Interviewer: We begin with two sequences.

The target, a prolyl 4-hydroxylase alpha subunit Fe(2+) 2OG dioxygenase domain-containing protein from Pseudomonadota: MIHVHDDFLSCYDELRAFADTADYAGEKNPVDGVIYPNINAKIPDAVRSEVIENLSDLLGRKPEKVTMFLRMSPAGVHVPHIAHHDLSMGQFSLMLYLNDHEQGGTGLLRHRRTGMSWAPEDPLFTAVAQADQNNTEAWAITSTAQMKQNRAAIFEAAQFHCALPVGGFGETPKDARTVLTVFFT

The starting design, a 66-residue minibinder: DEEEEERKEVKKLAKRALDYLADQYFEAKGDPEKQKEYREQFDRVYKFAKEVKKDPELLKEFKKLL

Structure prediction before any mutation:
């Protein structure tokens, strides 16, 4: 299940301006040790504060263990994995879309061979899903959130998912697939 | 440094073995005896790989089993 909230940030223009000029040198994920390309984690304080405020309103409590970063996905950039989950990062994922069109988004996935839609606890099942992480034919899309400027899509981080379209689009911070990603508990 | 390279080698070997055993477990769907064998082998390699992260001297034992 993906929960969608349009016009999520009142300070959206500040985020968009930051995203156009941000340095996307990449970041090492301290949890899994993987370096993810085209990421900026130095989110402006005003944006960070409003995200946390809006999440608090949605949850009815303060979110915990909040991590956020911008990710730019231009066409043809190699990513570590296409199909994945983010259970190690928190309970929930939020994707805020910055593009001014609706030709993309986020897809929730089911692994065809095993029927899994959620991160397994059994390392044998983890191994077989990871072996297929870049094999798009091994996964069925079960639901989607269509991107829309300033739309937040929220789903449980343990669900398998991927960016849409696979392979990104665009070439610059202004026209490439650009998403603010937030993990929280 | 030498221990770090041995740990990297063990991780690569273990990942290769674990990926193979998990694949074979699902290939053996419908054959409970084969699935049991692959499951037991997977669990053994998985447990050993966890212990080698703690003690690189176990690398020598792992290589003997291969």
């Amino acid at each position: 299940m993906i929960h969608v909230h349009d016009d999520f940030l009142s300070c959206y223009d500040e985020l968009r301006a930051f995203a156009d000029t941000a340095d996307y040198a990449g970041e090492k994920n301290p949890v899994d040790g993987v370096i993810y390309p085209n990421i900026n984690a130095k989110i402006p304080d005003a944006v960070r504060s409003e995200v946390i405020e809006n999440l608090s309103d949605l949850l009815g409590r303060k979110p915990e263990k909040v991590t956020m970063f911008l990710r730019m996905s231009p066409a043809g950039v190699h990513v570590p994995h296409i199909a994945h989950h983010d259970l190690s990062m928190g309970q929930f994922s939020l994707m805020l879309y910055l593009n001014d069109h609706e030709q993309g988004g986020t897809g929730l996935l089911r692994h065809r061979r095993t029927g899994m839609s959620w991160a397994p606890e059994d390392p044998l099942f983890t191994a077989v899903a990871q072996a297929d992480q870049n094999n798009t034919e091994a996964w069925a899309i079960t639901s989607t959130a269509q991107m829309k400027q300033n739309r937040a899509a929220i789903f449980e981080a343990a669900q398998f998912h991927c960016a849409l379209p696979v392979g990104g689009f665009g070439e610059t911070p202004k026209d490439a697939r650009t998403v603010l990603t937030v993990f929280f508990t | 440094d030498e221990e770090e390279e041995e740990r990297k080698e063990v991780k690569k070997l273990a990942k290769r073995a674990l990926d193979y055993l998990a694949d074979q477990y699902f290939e053996a769907k419908g054959d409970p005896e084969k699935q049991k064998e692959y499951r037991e082998q997977f669990d053994r390699v998985y447990k050993f790989a966890k212990e080698v992260k703690k003690d690189p001297e176990l690398l020598k034992e792992f290589k003997k089993l291969l």

Where do they meet?

Designer: The binder's first two helices face a helical stretch of the target, from Pro123 to Asp132, with a largely nonpolar surface. Nearby target loops supply Arg113, Thr114 and Asp122. All the structures and outcomes here are predictions from a structural model, plausible but unverified by experiment. Each design is compared with the parent sequence, meaning the best one so far.

Interviewer: What does F42L do?

Designer: Computed binding goes down sharply. Phe42, on the binder's second helix, rests against the target's Pro123, Leu124 and Ala127. With leucine, the model finds no reliable placement for the binder. Leucine is also hydrophobic, but probably cannot cover this patch as a broad ring does.

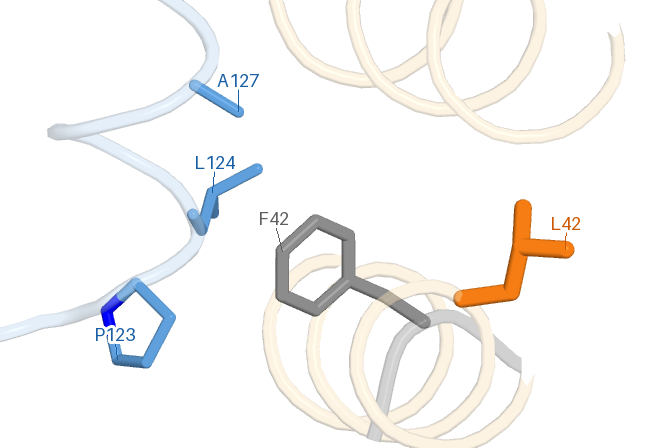
F42L beside the target's Pro123, Leu124 and Ala127, with the old side chain in gray, the new one in orange and target residues in blue. These views use one predicted model apiece and draw its polar contacts as dashes; the text follows the consensus of the predictions, so the two can differ.

Interviewer: And Y46K, one turn along that helix?

Designer: It is strongly disfavored by the calculation. The binder's Tyr46 lies against the target's Pro123, and with lysine the docking becomes uncertain. Aromatic rings stack well on proline, and a flexible, charged chain is presumably a poor substitute.

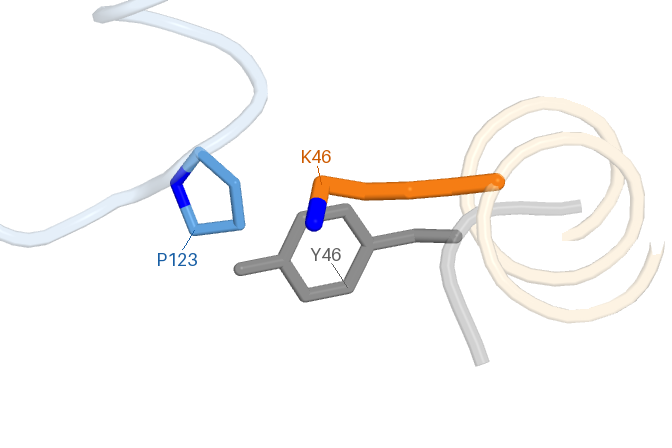
Y46K with the target's Pro123.

Interviewer: On the first helix, how does D23V fare?

Designer: Computed binding stays about level, so the parent sequence stands. The binder's Asp23 makes a salt bridge and a backbone hydrogen bond with the target's Arg113. Valine only grazes Arg113, Val128 and Ala131. However, the binder's Asp19 now settles against Ala131, and its Ala22 against Ala127 and Val128, which may offset the lost polar bonds.

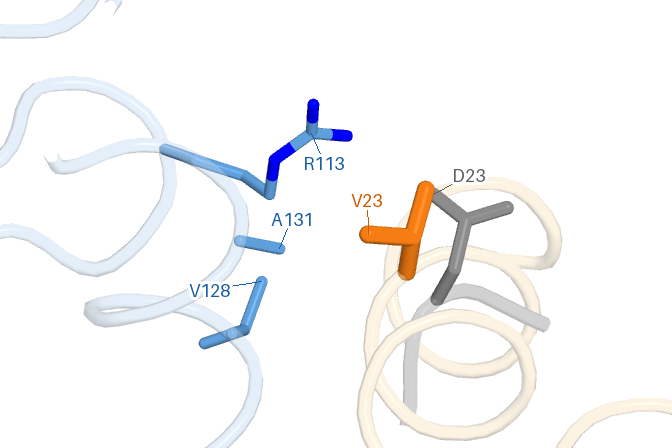
D23V with the target's Arg113, Val128 and Ala131.

Interviewer: What about D23Y?

Designer: That design is less likely to bind, by the model. Tyrosine leans on the target's Arg113 and hydrogen-bonds to it, and the binder's Ala22 gains contact with Val128, but the salt bridge is gone. Valine gives up that bridge at no net cost, so the ring's bulk may be the problem.

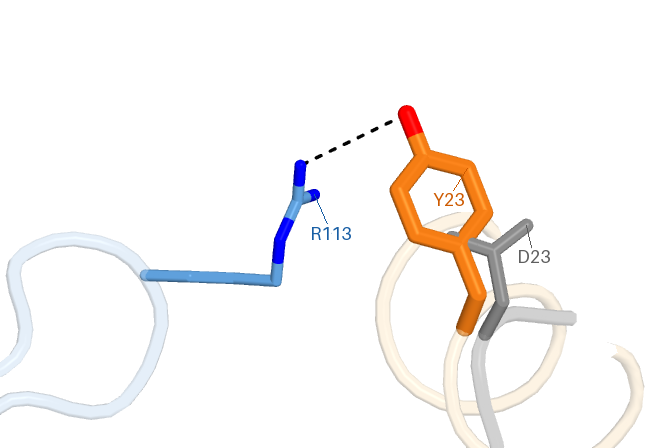
D23Y with the target's Arg113.

Interviewer: What happens with Y25F?

Designer: The calculation has no real preference, and the mutation is not kept. At this first-helix position, tyrosine and phenylalanine both sit against the target's Leu124. The hydroxyl appears dispensable.

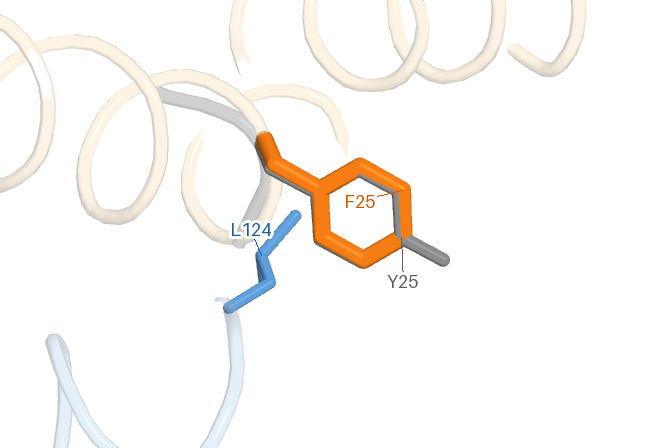
Y25F with the target's Leu124.

Interviewer: And Y25D?

Designer: It is predicted to destabilize the complex severely. The ring that covers the target's Leu124 is gone, and no dependable binding arrangement emerges. A short, charged side chain likely makes a poor neighbor for leucine, since shielding a carboxylate from water is costly.

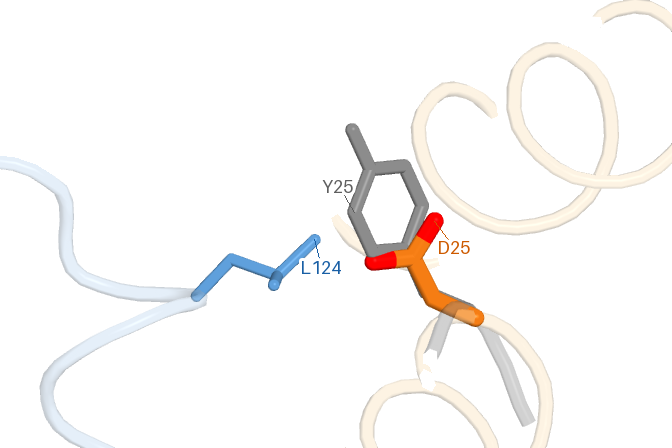
Y25D laid onto the parent's pose, with the target's Leu124.

Interviewer: How about the pair F26I/E27K?

Designer: Computed binding hardly moves, and the parent sequence stays. On the binder's first helix, Phe26 nestles among the target's Arg113, Thr114, Leu124, Phe125 and Val128. Isoleucine keeps all of these except Leu124. Next door, Glu27's salt bridge to Arg113 gives way to a glancing contact from lysine. The mutations are not separated, but together they suggest that neither this ring nor this bridge is essential.

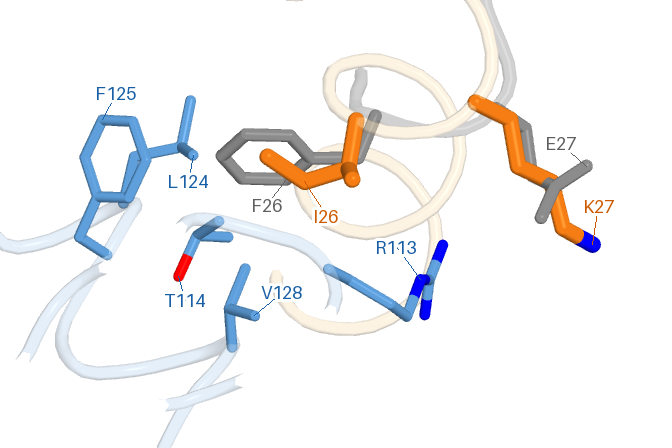
F26I/E27K with the target's Arg113, Thr114, Leu124, Phe125 and Val128.

Interviewer: Back at the binder's Asp23, what does D23E do?

Designer: Computed binding goes down. Glutamate keeps the salt bridge to the target's Arg113 but loses the backbone hydrogen bond. Valine lacks that bond too, so a better guess is length: compact aspartate and valine fit, while the longer glutamate and tyrosine may sit awkwardly.

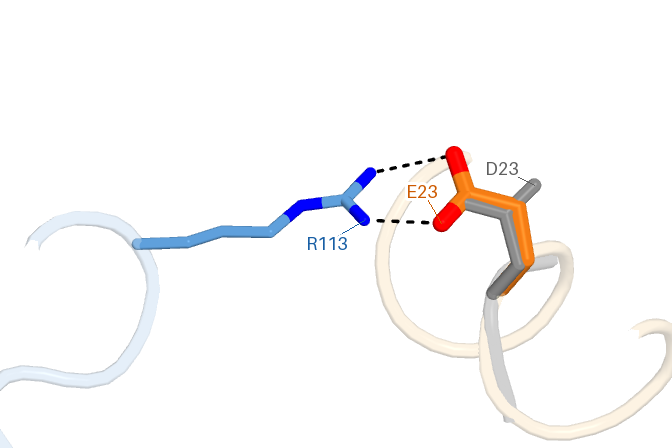
D23E with the target's Arg113.

Interviewer: What comes of L18A?

Designer: The design is about as likely to bind as before, by the model, and is not carried forward. Leu18, on the binder's first helix, only brushes the target's Ala127, and alanine makes no lasting contact. There seems to be little to lose at this edge.

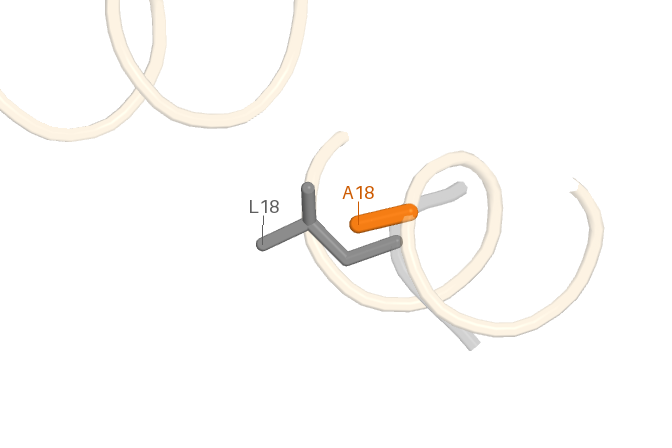
L18A, with no target residue close enough to be drawn.

Interviewer: And A22L?

Designer: The calculation disfavors it heavily. The binder's Ala22 sits against the target's Leu124, in the middle of the first helix's contact face. With leucine, the model cannot settle on a complex. The likely cause is crowding: a methyl group lets the helices approach closely, whereas a larger group would hold them apart.

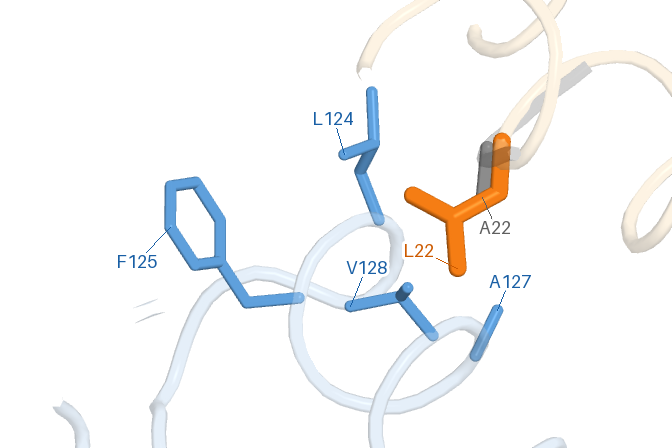
A22L laid onto the parent's pose, with the target's Leu124, Phe125, Ala127 and Val128.

Interviewer: What about L18A/F26H?

Designer: This design is far less likely to bind, by the model, and has no trustworthy docked structure. Since L18A alone changes little, suspicion falls on F26H, although the two could interact. Histidine is more polar than phenylalanine or isoleucine, and probably suits the surface around the target's Phe125 and Val128 poorly.

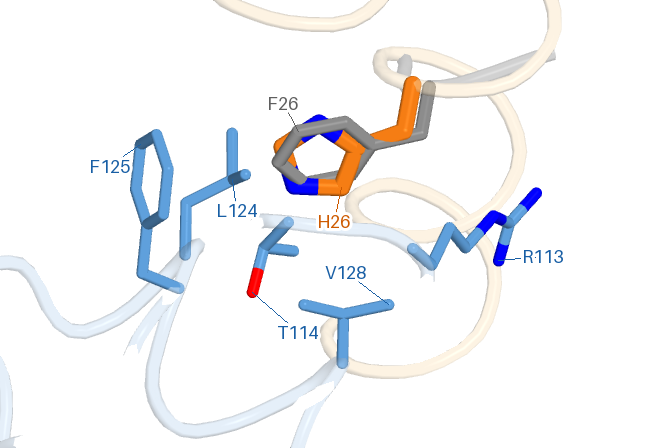
F26H laid onto the parent's pose, with the target's Arg113, Thr114, Leu124, Phe125 and Val128.

Interviewer: How does Y25T turn out?

Designer: Computed binding goes down steeply, and the binder's position becomes unclear. Threonine is uncharged, so charge alone is unlikely to explain the aspartate result. Both are short and polar, whereas tyrosine and phenylalanine offer a large nonpolar face to the target's Leu124. That coverage appears to be what matters.

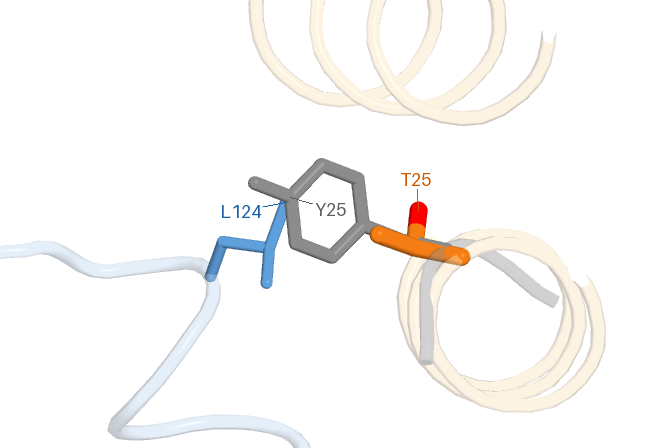
Y25T laid onto the parent's pose, with the target's Leu124.

Interviewer: What does D19E/E27D do?

Designer: It is predicted to stabilize the complex, and becomes the parent sequence. On the binder's first helix, Asp19 just skims the target's Ala127, while the longer glutamate lies against Gln130 and Ala131. Asp27 keeps the salt bridge that Glu27 makes with Arg113. The binder's Ala22 also gains contact with Ala127 and Val128. The helix may be seating more snugly, but neither mutation can be credited alone.

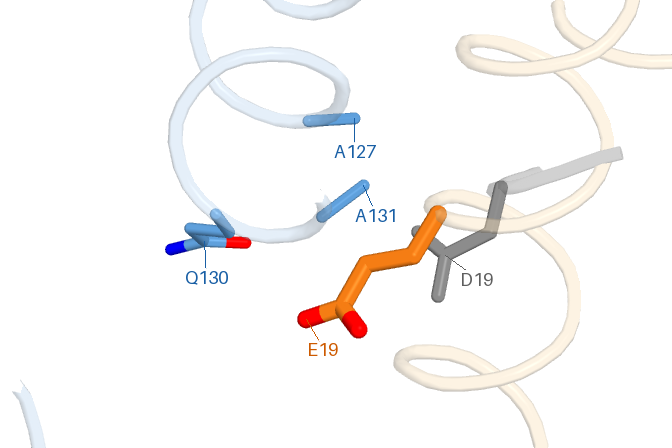
D19E with the target's Ala127, Gln130 and Ala131.

Interviewer: On that parent sequence, what about V45I?

Designer: Computed binding goes up, and this mutation is carried forward as well. Neither valine nor isoleucine at this second-helix position touches the target consistently, so the contacts do not explain the gain. The extra carbon might improve packing within the binder, but that is conjecture.

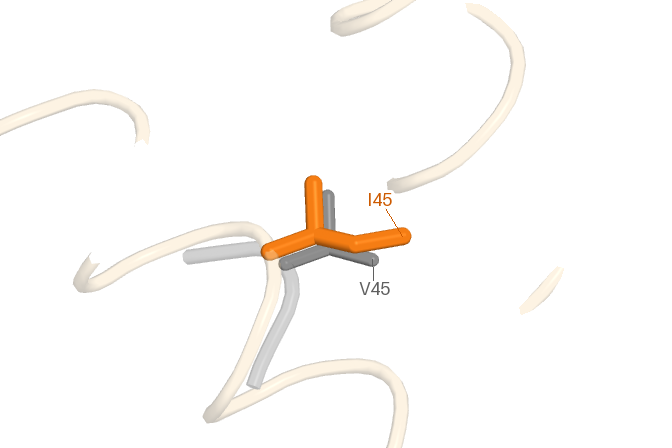
V45I, with no target residue close enough to be drawn.

Interviewer: And R16E/Q41K?

Designer: The predicted stability of the complex is essentially unchanged, so the parent sequence remains. Position 16 is on the binder's first helix and position 41 on its second. Neither has a steady partner on the target before or after, which may be why the changes in charge are tolerated.

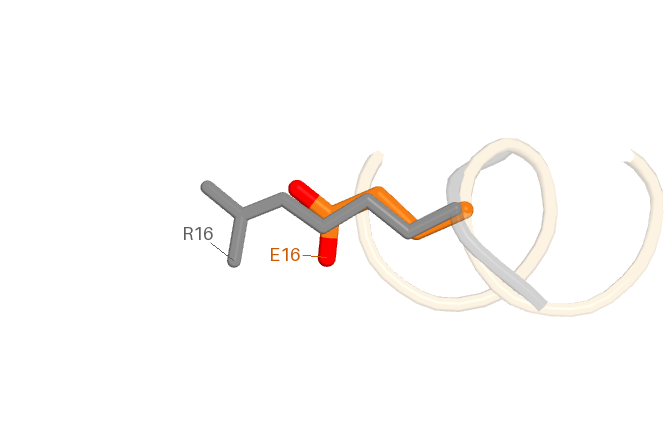
R16E, with no target residue close enough to be drawn.

Interviewer: What happens with L18I?

Designer: It is disfavored by the calculation. Like leucine, isoleucine makes only slight contact with the target's Ala127, but the binder's Ala22 loses its contact with Leu124. Alanine is tolerated at position 18 in the earlier parent, so isoleucine's branching near the backbone may be nudging the helix out of place.

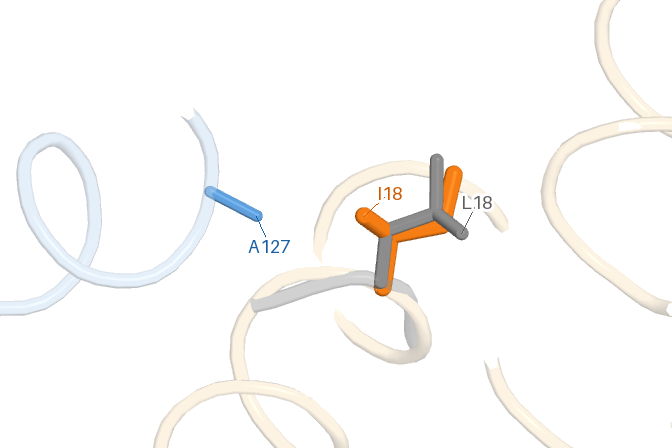
L18I with the target's Ala127.

Interviewer: How does F42L fare in the present parent sequence?

Designer: It is predicted to destabilize the complex, though less drastically than in the starting design. Leucine still touches the target's Leu124 but gives up Pro123 and Ala127, and the binder's Ala22 also loses Leu124. This supports the idea that the ring's breadth is needed to span the patch.

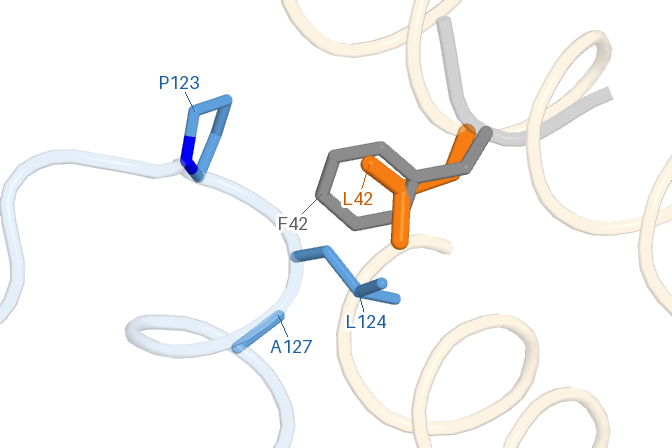
F42L with the target's Pro123, Leu124 and Ala127.

Interviewer: Which design comes out best overall?

Designer: The one carrying D19E/E27D/V45I. By the model, it is far more likely to bind than the starting design, and its interface is predicted with confidence.

Its sequence: DEEEEERKEVKKLAKRALEYLADQYFDAKGDPEKQKEYREQFDRIYKFAKEVKKDPELLKEFKKLL

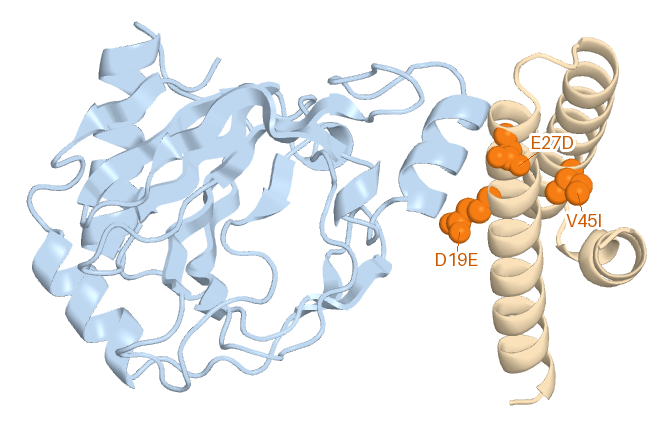
The whole final complex, with the target in pale blue, the binder in pale orange and the side chains that differ from the start as orange spheres.

Interviewer: So what does this target want from a binder?

Designer: The predictions favor close nonpolar packing around the target's Leu124. On the binder, that means a small alanine at 22, an aromatic ring at 25, and a hydrophobic side chain at 26 against Phe125 and Val128. From the second helix, Phe42 spans the target's Pro123, Leu124 and Ala127, while Tyr46 covers Pro123.

At the rim, the binder's Arg39 pairs with the target's Asp122 and touches Leu124, though no mutation tests it. Position 23 seems to need a compact side chain. Aspartate there pairs with the target's Arg113, despite lying near the like-charged Asp132. The calculation also favors the binder's Glu19 and Asp27 as a pair, and Ile45 away from the contact surface.

It disfavors bulk at 22, longer side chains at 23, short polar ones at 25, isoleucine at 18, probably histidine at 26, and giving up the rings at 42 or 46.